# Substitutions in a minibinder against D,D-heptose 1,7-bisphosphate phosphatase

The target was D,D-heptose 1,7-bisphosphate phosphatase from unclassified Elusimicrobiota.

Target sequence: MAKQNKRNRAVFLDRDGTIIAERNYLRRVKDVKLLKGSVEAMKLLKALGYKLIIVTNQSGIGRGYLTENKLAQIHKYLLKLLKSKGVKIDGIYYCPHHPDEKCACRKPNTELVKLARDRFNLDLKKSFTVGDHTGDFRLGRNMGGKGIFVKSGHWKHEQKKIDASGGAVRPDYTAANILAAAKLIERVS

Starting binder sequence: MSEDEKKEKRYERALRRILKFYKKNYPGSRIEFEVTIFMDGKPPQKVTVKDSEEALSSFSSYLSKLDVSSLSLEVVIYMPDGEKIVFYGVKLS

Structure prediction before any mutation:
């Protein structure tokens, strides 16, 4: 067999409704609020050796509700807040497009995780997605990894999509929140 | 102005706008763009573009030699304390 460098593993985290409180097009730094258990979850995942990468759909930019500069300010604050609590995020990847543009980067499309794969030398088969939308766990399955659905944020109306699918659209795992998802990853990895 | 010149100049202006935004938000940082260049019927190319006038101008000149359909962009931010902490996926067409 050809010699290969050991590849890294990642947990791809949704931002809104998973790490921070959902604000329906968050556009003010002052509205950034960590969800209970987020810091503990991310510390556990880092201790397990995972890269932590945020992947978020930010259609508010394409819809004209916020600017790229405002999003950068929000992410600067979020990264500073997490660092002050002992958490380092390895990357933030976002899709700015209006859904009608049918871009290649809006979750559950895999463009963003493939960019991260190349940058961080990731084994996507050993990696997870975590989020409160069907697009998050579908991203996990589409990339060849595992998708974890969390029952935080907007999970209830996403659950309706899962139920209506008759089993065709389902996560690999379901967890109460990001901390429960991190503990699940610890058990199965 | 030719459409080809306008296209690579339009991409250059976009990178300069993005650079300005991130320099303002991360003072004292050094910024690199990791660019994936998509061309119809050809494999994508990856290029690193540093945050200098020479690099941006050279990149624009390089693009003028290619039949570019779109760009995908990662923004790599090197903080003064040596931390490399932020990547963004941005698509330009």
């Amino acid at each position: 067999m050809a010699k290969q460098n050991k590849r890294n593993r990642a947990v791809f985290l949704d931002r809104d409704g998973t790490i921070i409180a959902e604000r329906n097009y968050l556009r003010r730094v002052k509205d950034v609020k960590l969800l209970k258990g987020s810091v503990e979850a991310m510390k556990l995942l880092k201790a397990l050796g995972y890269k932590l990468i945020i992947v978020t759909n930010q259609s508010g930019i394409g819809r004209g509700y916020l600017t790229e500069n405002k999003l950068a300010q929000i992410h600067k604050y979020l990264l500073k807040l997490l660092k002050s609590k002992g958490v380092k995020i390895d990357g933030i990847y976002y899709c700015p497009h209006h859904p009608d543009e049918k871009c290649a980067c809006r979750k559950p499309n895999t463009e963003l995780v493939k960019l991260a794969r190349d940058r961080f030398n990731l084994d996507l088969k050993k990696s997870f997605t975590v989020g409160d939308h069907t697009g998050d766990f579908r991203l996990g399955r589409n990339m060849g990894g595992k998708g974890i659905f969390v029952k935080s944020g907007h999970w209830k109306h996403e659950q309706k999509k899962i139920d209506a699918s008759g089993g065709a659209v389902r996560p690999d795992y379901t967890a109460a929140n990001i901390l429960a998802a991190a503990k699940l990853i610890e058990r199965v990895s | 102005m030719s459409e080809d010149e306008k296209k690579e100049k339009r991409y250059e202006r976009a990178l300069r706008r993005i650079l300005k935004f991130y320099k303002k938000n991360y003072p004292g940082s050094r910024i690199e763009f990791e660019v994936t260049i998509f061309m119809d019927g050809k494999p994508p190319q990856k290029v690193t573009v540093k945050d200098s006038e020479e690099a941006l101008s050279s990149f624009s000149s390089y693009l003028s030699k290619l039949d570019v359909s779109s760009l995908s962009l990662e923004v790599v931010i090197y903080m003064p304390d040596g931390e490399k902490i932020v990547f963004y996926g941005v698509k330009l067409s």

All structures and changes in binding described here were computed, and none was measured.

## The region around target E111

The first variant introduced F38Y in binder strand 1, where the phenylalanine had no steady contact with the target. It was predicted to bind far more tightly and became the best design so far. Y38 only grazed target E111 and L115, while binder K91 settled against target C105 and E111. Binder E34 stopped packing on target R119, and binder D81 lost its salt bridge to target K83. The hydroxyl may have suited the polar surroundings of E111, but such light contact did not explain so large a gain.

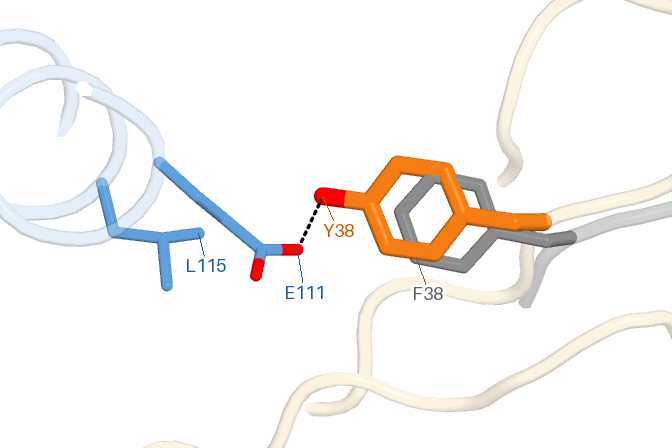
F38Y is shown near target E111 and L115, with the old side chain gray, the new one orange and target residues blue. Each close-up shows one of several predicted models, with close polar atoms joined by dashes; the text counts only contacts that most of the models share.

The next variant added F21M, I85F and K91G. Binder F21, in helix 1, had packed on target E68, N69 and A72, whereas I85, in strand 4, had no steady partner. Loop residue K91 had packed on target C105 and E111, with a salt bridge to E111 and a backbone hydrogen bond to H97. Computed binding went up, and all three substitutions were carried forward. M21 kept the same partners, F85 made no steady contact, and G91 only skimmed the target. Binder K46 gained packing on target D118, while binder E83 lost its salt bridge to target K83. No single substitution could be credited.

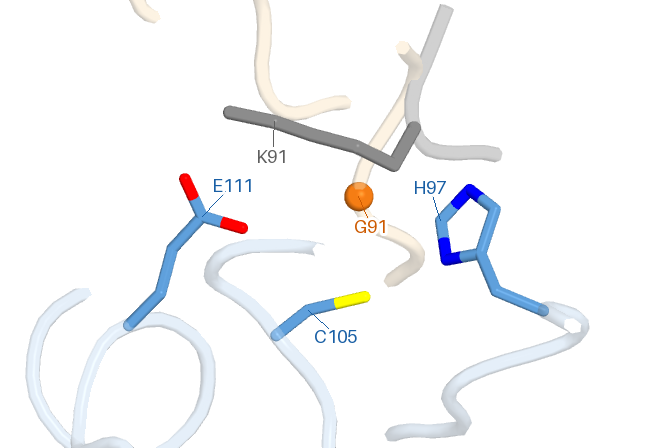
K91G is shown with target H97, C105 and E111.

## Binder strand 4 and the adjoining loop

Y88G removed a binder strand 4 ring that had packed on target I92. The variant ranked higher and became the best design so far. The binder shifted: G88 formed backbone hydrogen bonds with target I92 and Y94, while binder F87 and G89 lost theirs to I92. Binder E83 regained its salt bridge to target K83, and binder K84 gained a backbone hydrogen bond to target K88. Removing the side chain probably let the two strands pair closely in a new alignment.

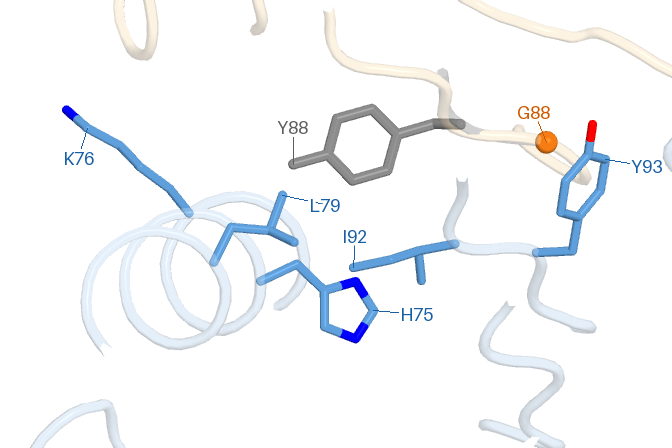
Y88G is shown with target H75, K76, L79, I92 and Y93.

In that design, binder F87 rested on target L79 and I92. Enlarging it with F87W was predicted to weaken binding greatly. The tryptophan lay against target H75 instead, binder V86 left target F120, and the bond from binder K84 to target K88 disappeared. The indole was probably too large for the hydrophobic site that held the phenyl ring.

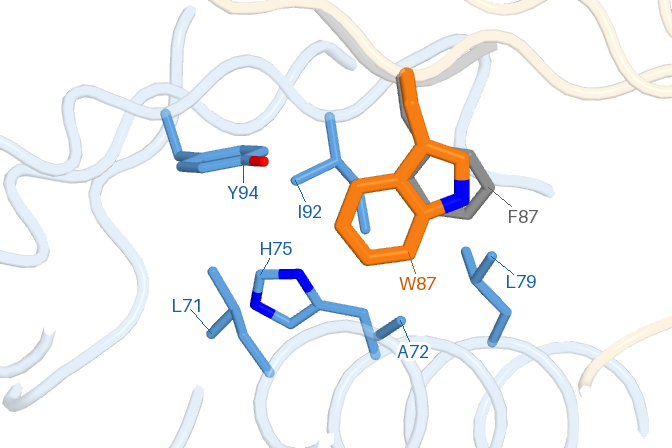
F87W is shown with target H75, L79, I92 and Y94.

F85A trimmed a nearby binder ring, which by now packed on target L79. The substitution was predicted to be roughly neutral and was not kept. Alanine scarcely reached L79, and binder V86 lost its packing on target F120, suggesting that these contacts contributed little.

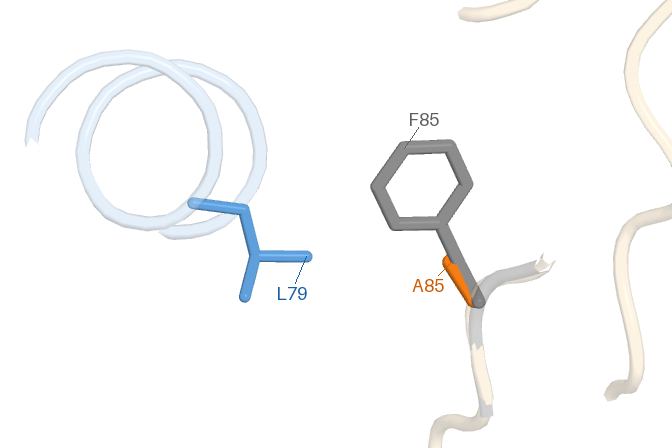
F85A is shown beside target L79.

Another variant combined K46Y, K84D and G88Y. Binder K46, in strand 2, had packed on target D118 and formed a salt bridge with it. K84 had bonded to target K88 while sitting near the like-charged R119, and G88 had paired with the target strand. Computed binding went down. The binder moved, Y88 packed on target H75 and I92, and binder F87 resumed backbone bonding to I92. Y46 hardly touched D118, and D84 formed salt bridges with target K83 and K88, while binder E83 lost its own. The tyrosine at 88 plausibly undid the new strand alignment, although its effect was not isolated.

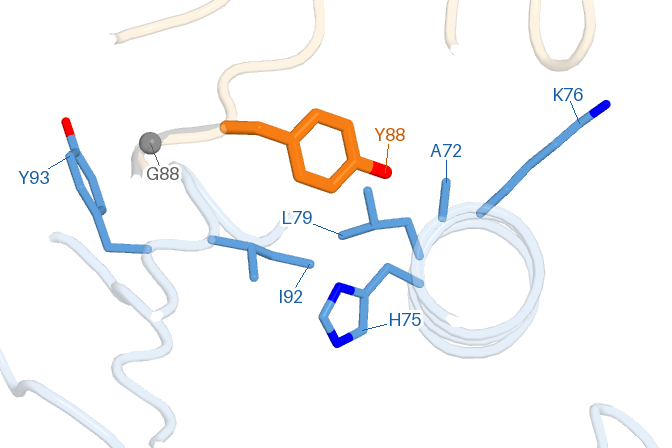
G88Y is shown with target H75, K76, L79, I92 and Y93.

V90I lengthened a binder loop residue that lay against target Y94. Predicted binding was essentially unchanged, and valine was retained. Isoleucine packed on the same ring, so the extra carbon apparently added nothing useful.

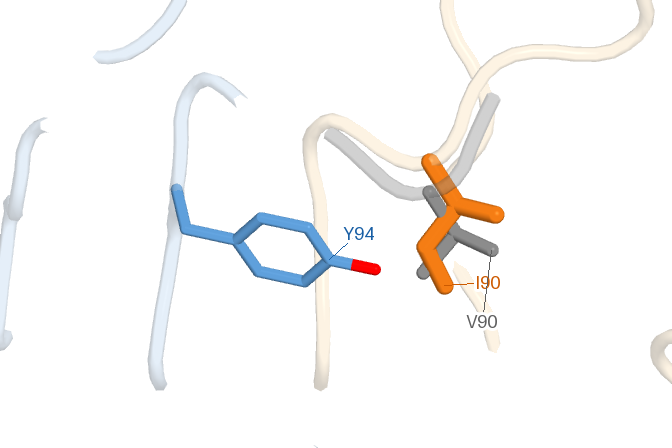
V90I is shown beside target Y94.

E83G, F87K and G88S were then tested together. These binder positions had supplied, respectively, the salt bridge to target K83, packing on L79 and I92, and backbone bonds to I92 and Y94. The variant was predicted to bind much more weakly. G83 had no steady contact, K87 turned to hydrogen-bond with target H75, and S88 kept the backbone bonds while pressing on target Y93. Binder Y22 also left target A72. Losing the hydrophobic ring at 87 was a likely cost, but any of the three substitutions could have contributed.

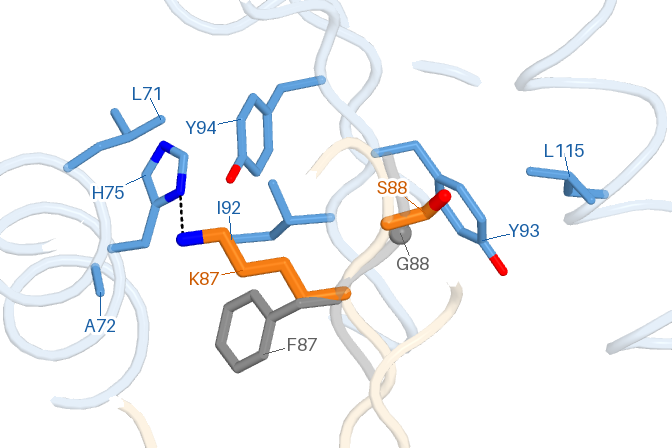
G88S and F87K are shown with target H75, I92, Y93, Y94 and L115.

## Contacts with target R119 and the helix bearing K76

E34S removed a binder strand 1 carboxylate that had formed a salt bridge with target R119. The variant ranked about level with the best design so far and was set aside. Serine made only marginal contact with R119, and binder K46 stopped packing on target D118. This salt bridge seemed dispensable, perhaps because binder E74 also paired with R119.

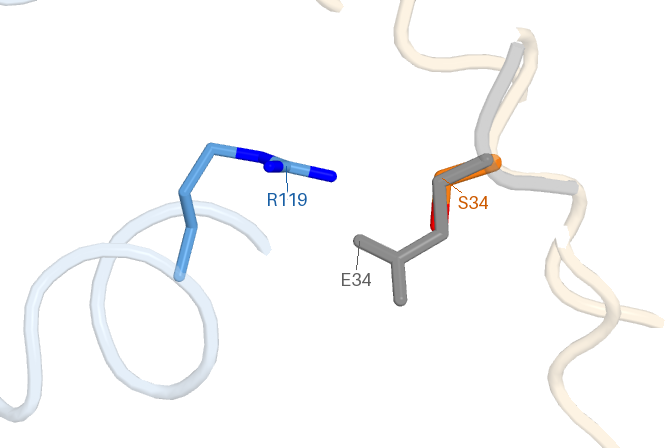
E34S is shown beside target R119.

The following variant carried M21A, E74S and E83L. Binder M21 had packed on target E68 and N69, and E83 had paired with target K83. E74, in strand 3, had packed on target Y93, L115 and R119, with a hydrogen bond to Y93 and a salt bridge to R119. The combination was predicted to be strongly deleterious. A21 retained its partners, but S74 and L83 made only faint contacts. Loss of the E74 network was a plausible cause, though it could not be separated from the other changes.

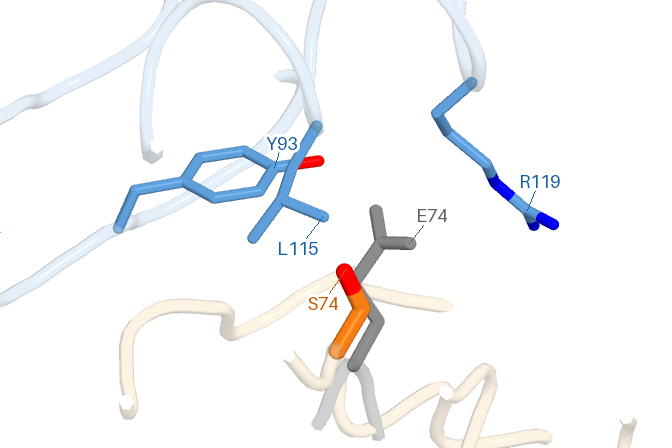
E74S is shown with target Y93, L115 and R119.

Y26Q replaced a binder loop aromatic that had packed on target K76. It was predicted to weaken binding. Glutamine still touched K76, but binder K84 lost its backbone bond to target K88. A flat ring probably covered the aliphatic part of the lysine better than a flexible, polar side chain did.

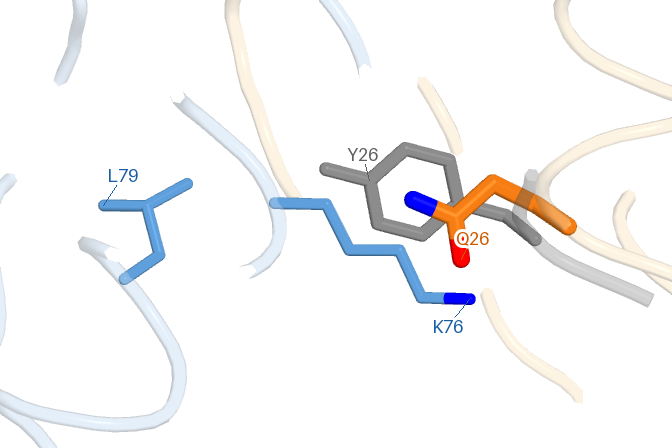
Y26Q is shown with target K76 and L79.

E34K reversed the charge of the binder glutamate that paired with target R119. Computed binding stayed about the same, and glutamate was kept. The lysine had little contact with R119, so it presumably avoided repulsion. As with serine, the lost salt bridge carried no clear penalty.

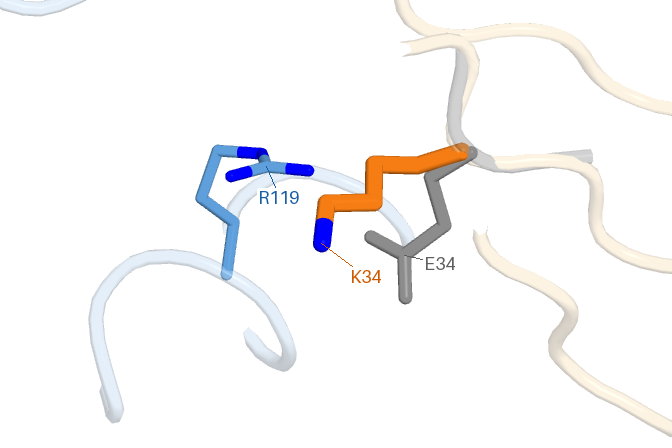
E34K is shown beside target R119.

E74W, made alone, replaced the binder glutamate that engaged target Y93, L115 and R119. The variant ranked far lower. No reliable binding arrangement was predicted, so new contacts could not be assigned. The bulky indole probably fitted poorly, and it could not supply the salt bridge.

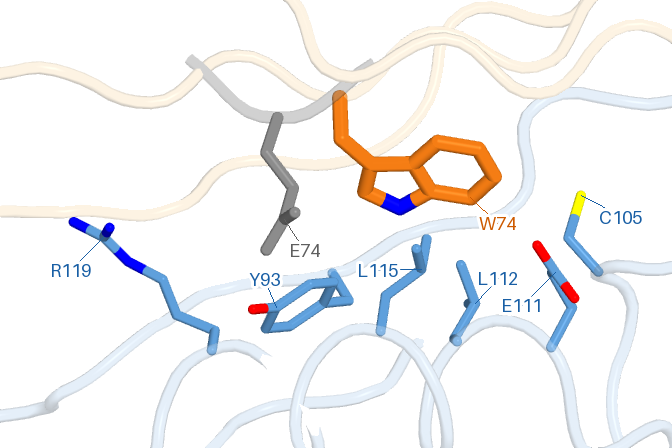
E74W is shown with target Y93, E111, L115 and R119.

## Binder strand 4 and helix 1

G88E put a charged side chain on the binder residue whose backbone bonded to target I92 and Y94. It was predicted to bind far more weakly. Those bonds survived, but the glutamate pressed on target Y93 and L115, and binder V90 left target Y94. Crowding and partial burial of a charge were likely reasons, consistent with the lower ranking of the variants carrying serine or tyrosine here.

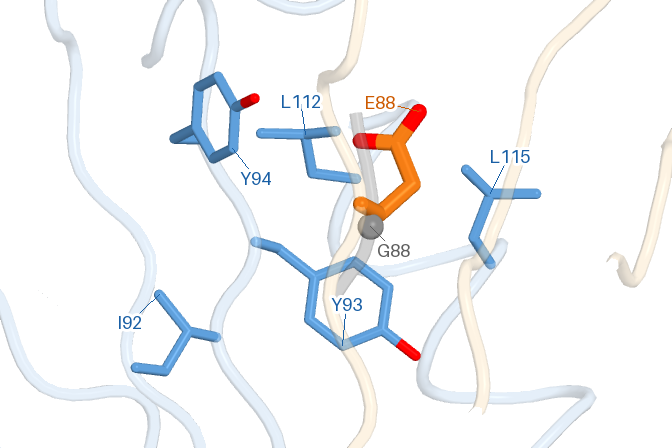
G88E is shown with target I92, Y93, Y94 and L115.

F85L exchanged the binder ring on target L79 for a branched aliphatic group. Its predicted effect was negligible, and phenylalanine stayed. Leucine, like alanine, only brushed L79, again suggesting that little depended on this side chain.

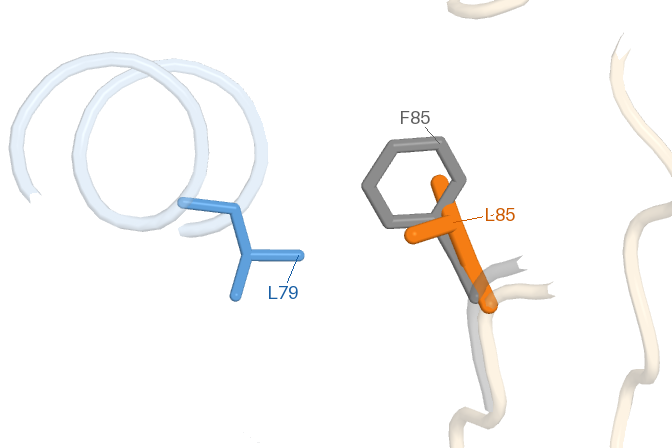
F85L is shown beside target L79.

M21L altered the binder helix 1 residue lying on target E68 and N69. The variant ranked about the same and was not adopted. Leucine kept both contacts, apparently serving as well as the similarly sized methionine.

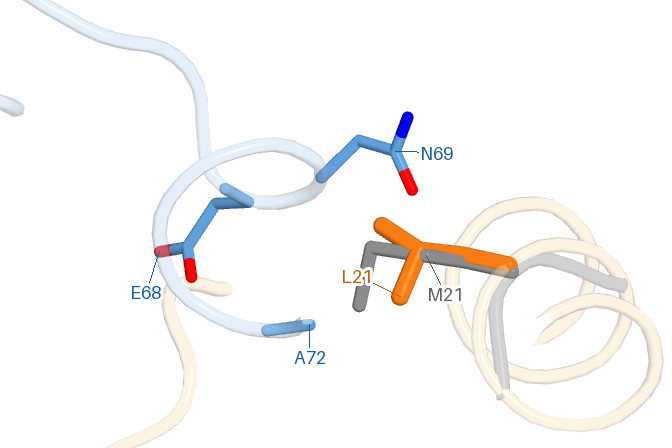
M21L is shown with target E68, N69 and A72.

## What the predictions favored

The best design overall carried F21M, F38Y, I85F, Y88G and K91G. It was predicted to bind far more tightly than the starting design, and its interface was modelled with confidence.

Final binder sequence: MSEDEKKEKRYERALRRILKMYKKNYPGSRIEFEVTIYMDGKPPQKVTVKDSEEALSSFSSYLSKLDVSSLSLEVVIYMPDGEKFVFGGVGLS

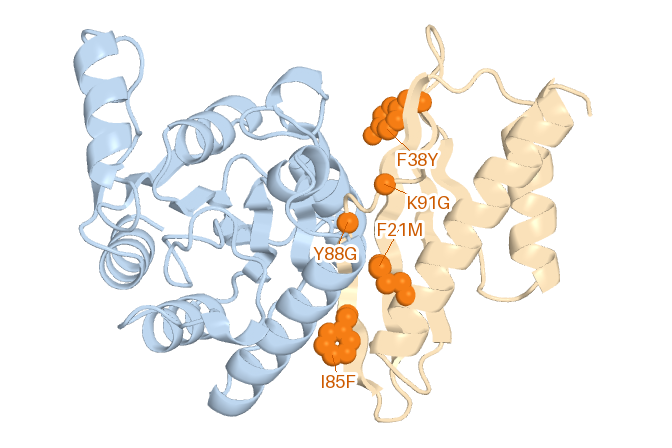
The final complex is shown with the target pale blue, the binder pale orange and the side chains that differ from the start as orange spheres.

The predictions favored a binder strand running along the target strand, with the backbones of binder V86 and G88 bonded to target I92 and, for G88, also Y94. Position 88 did best with no side chain, and position 87 with a phenyl ring on target L79 and I92. Binder position 74 favored glutamate, which could engage target Y93 and R119 together. Tyrosine was preferred to glutamine at binder position 26, against target K76, and to phenylalanine at 38, although the reason there remained unclear.

Binder positions 21, 34, 85 and 90 tolerated the single substitutions tried. The salt bridges from binder K46 and E83 to target D118 and K83 were never tested alone, so their value remained uncertain. The predictions argued against adding a side chain at binder position 88, placing tryptophan at 74 or 87, or giving up the aromatic ring at 26.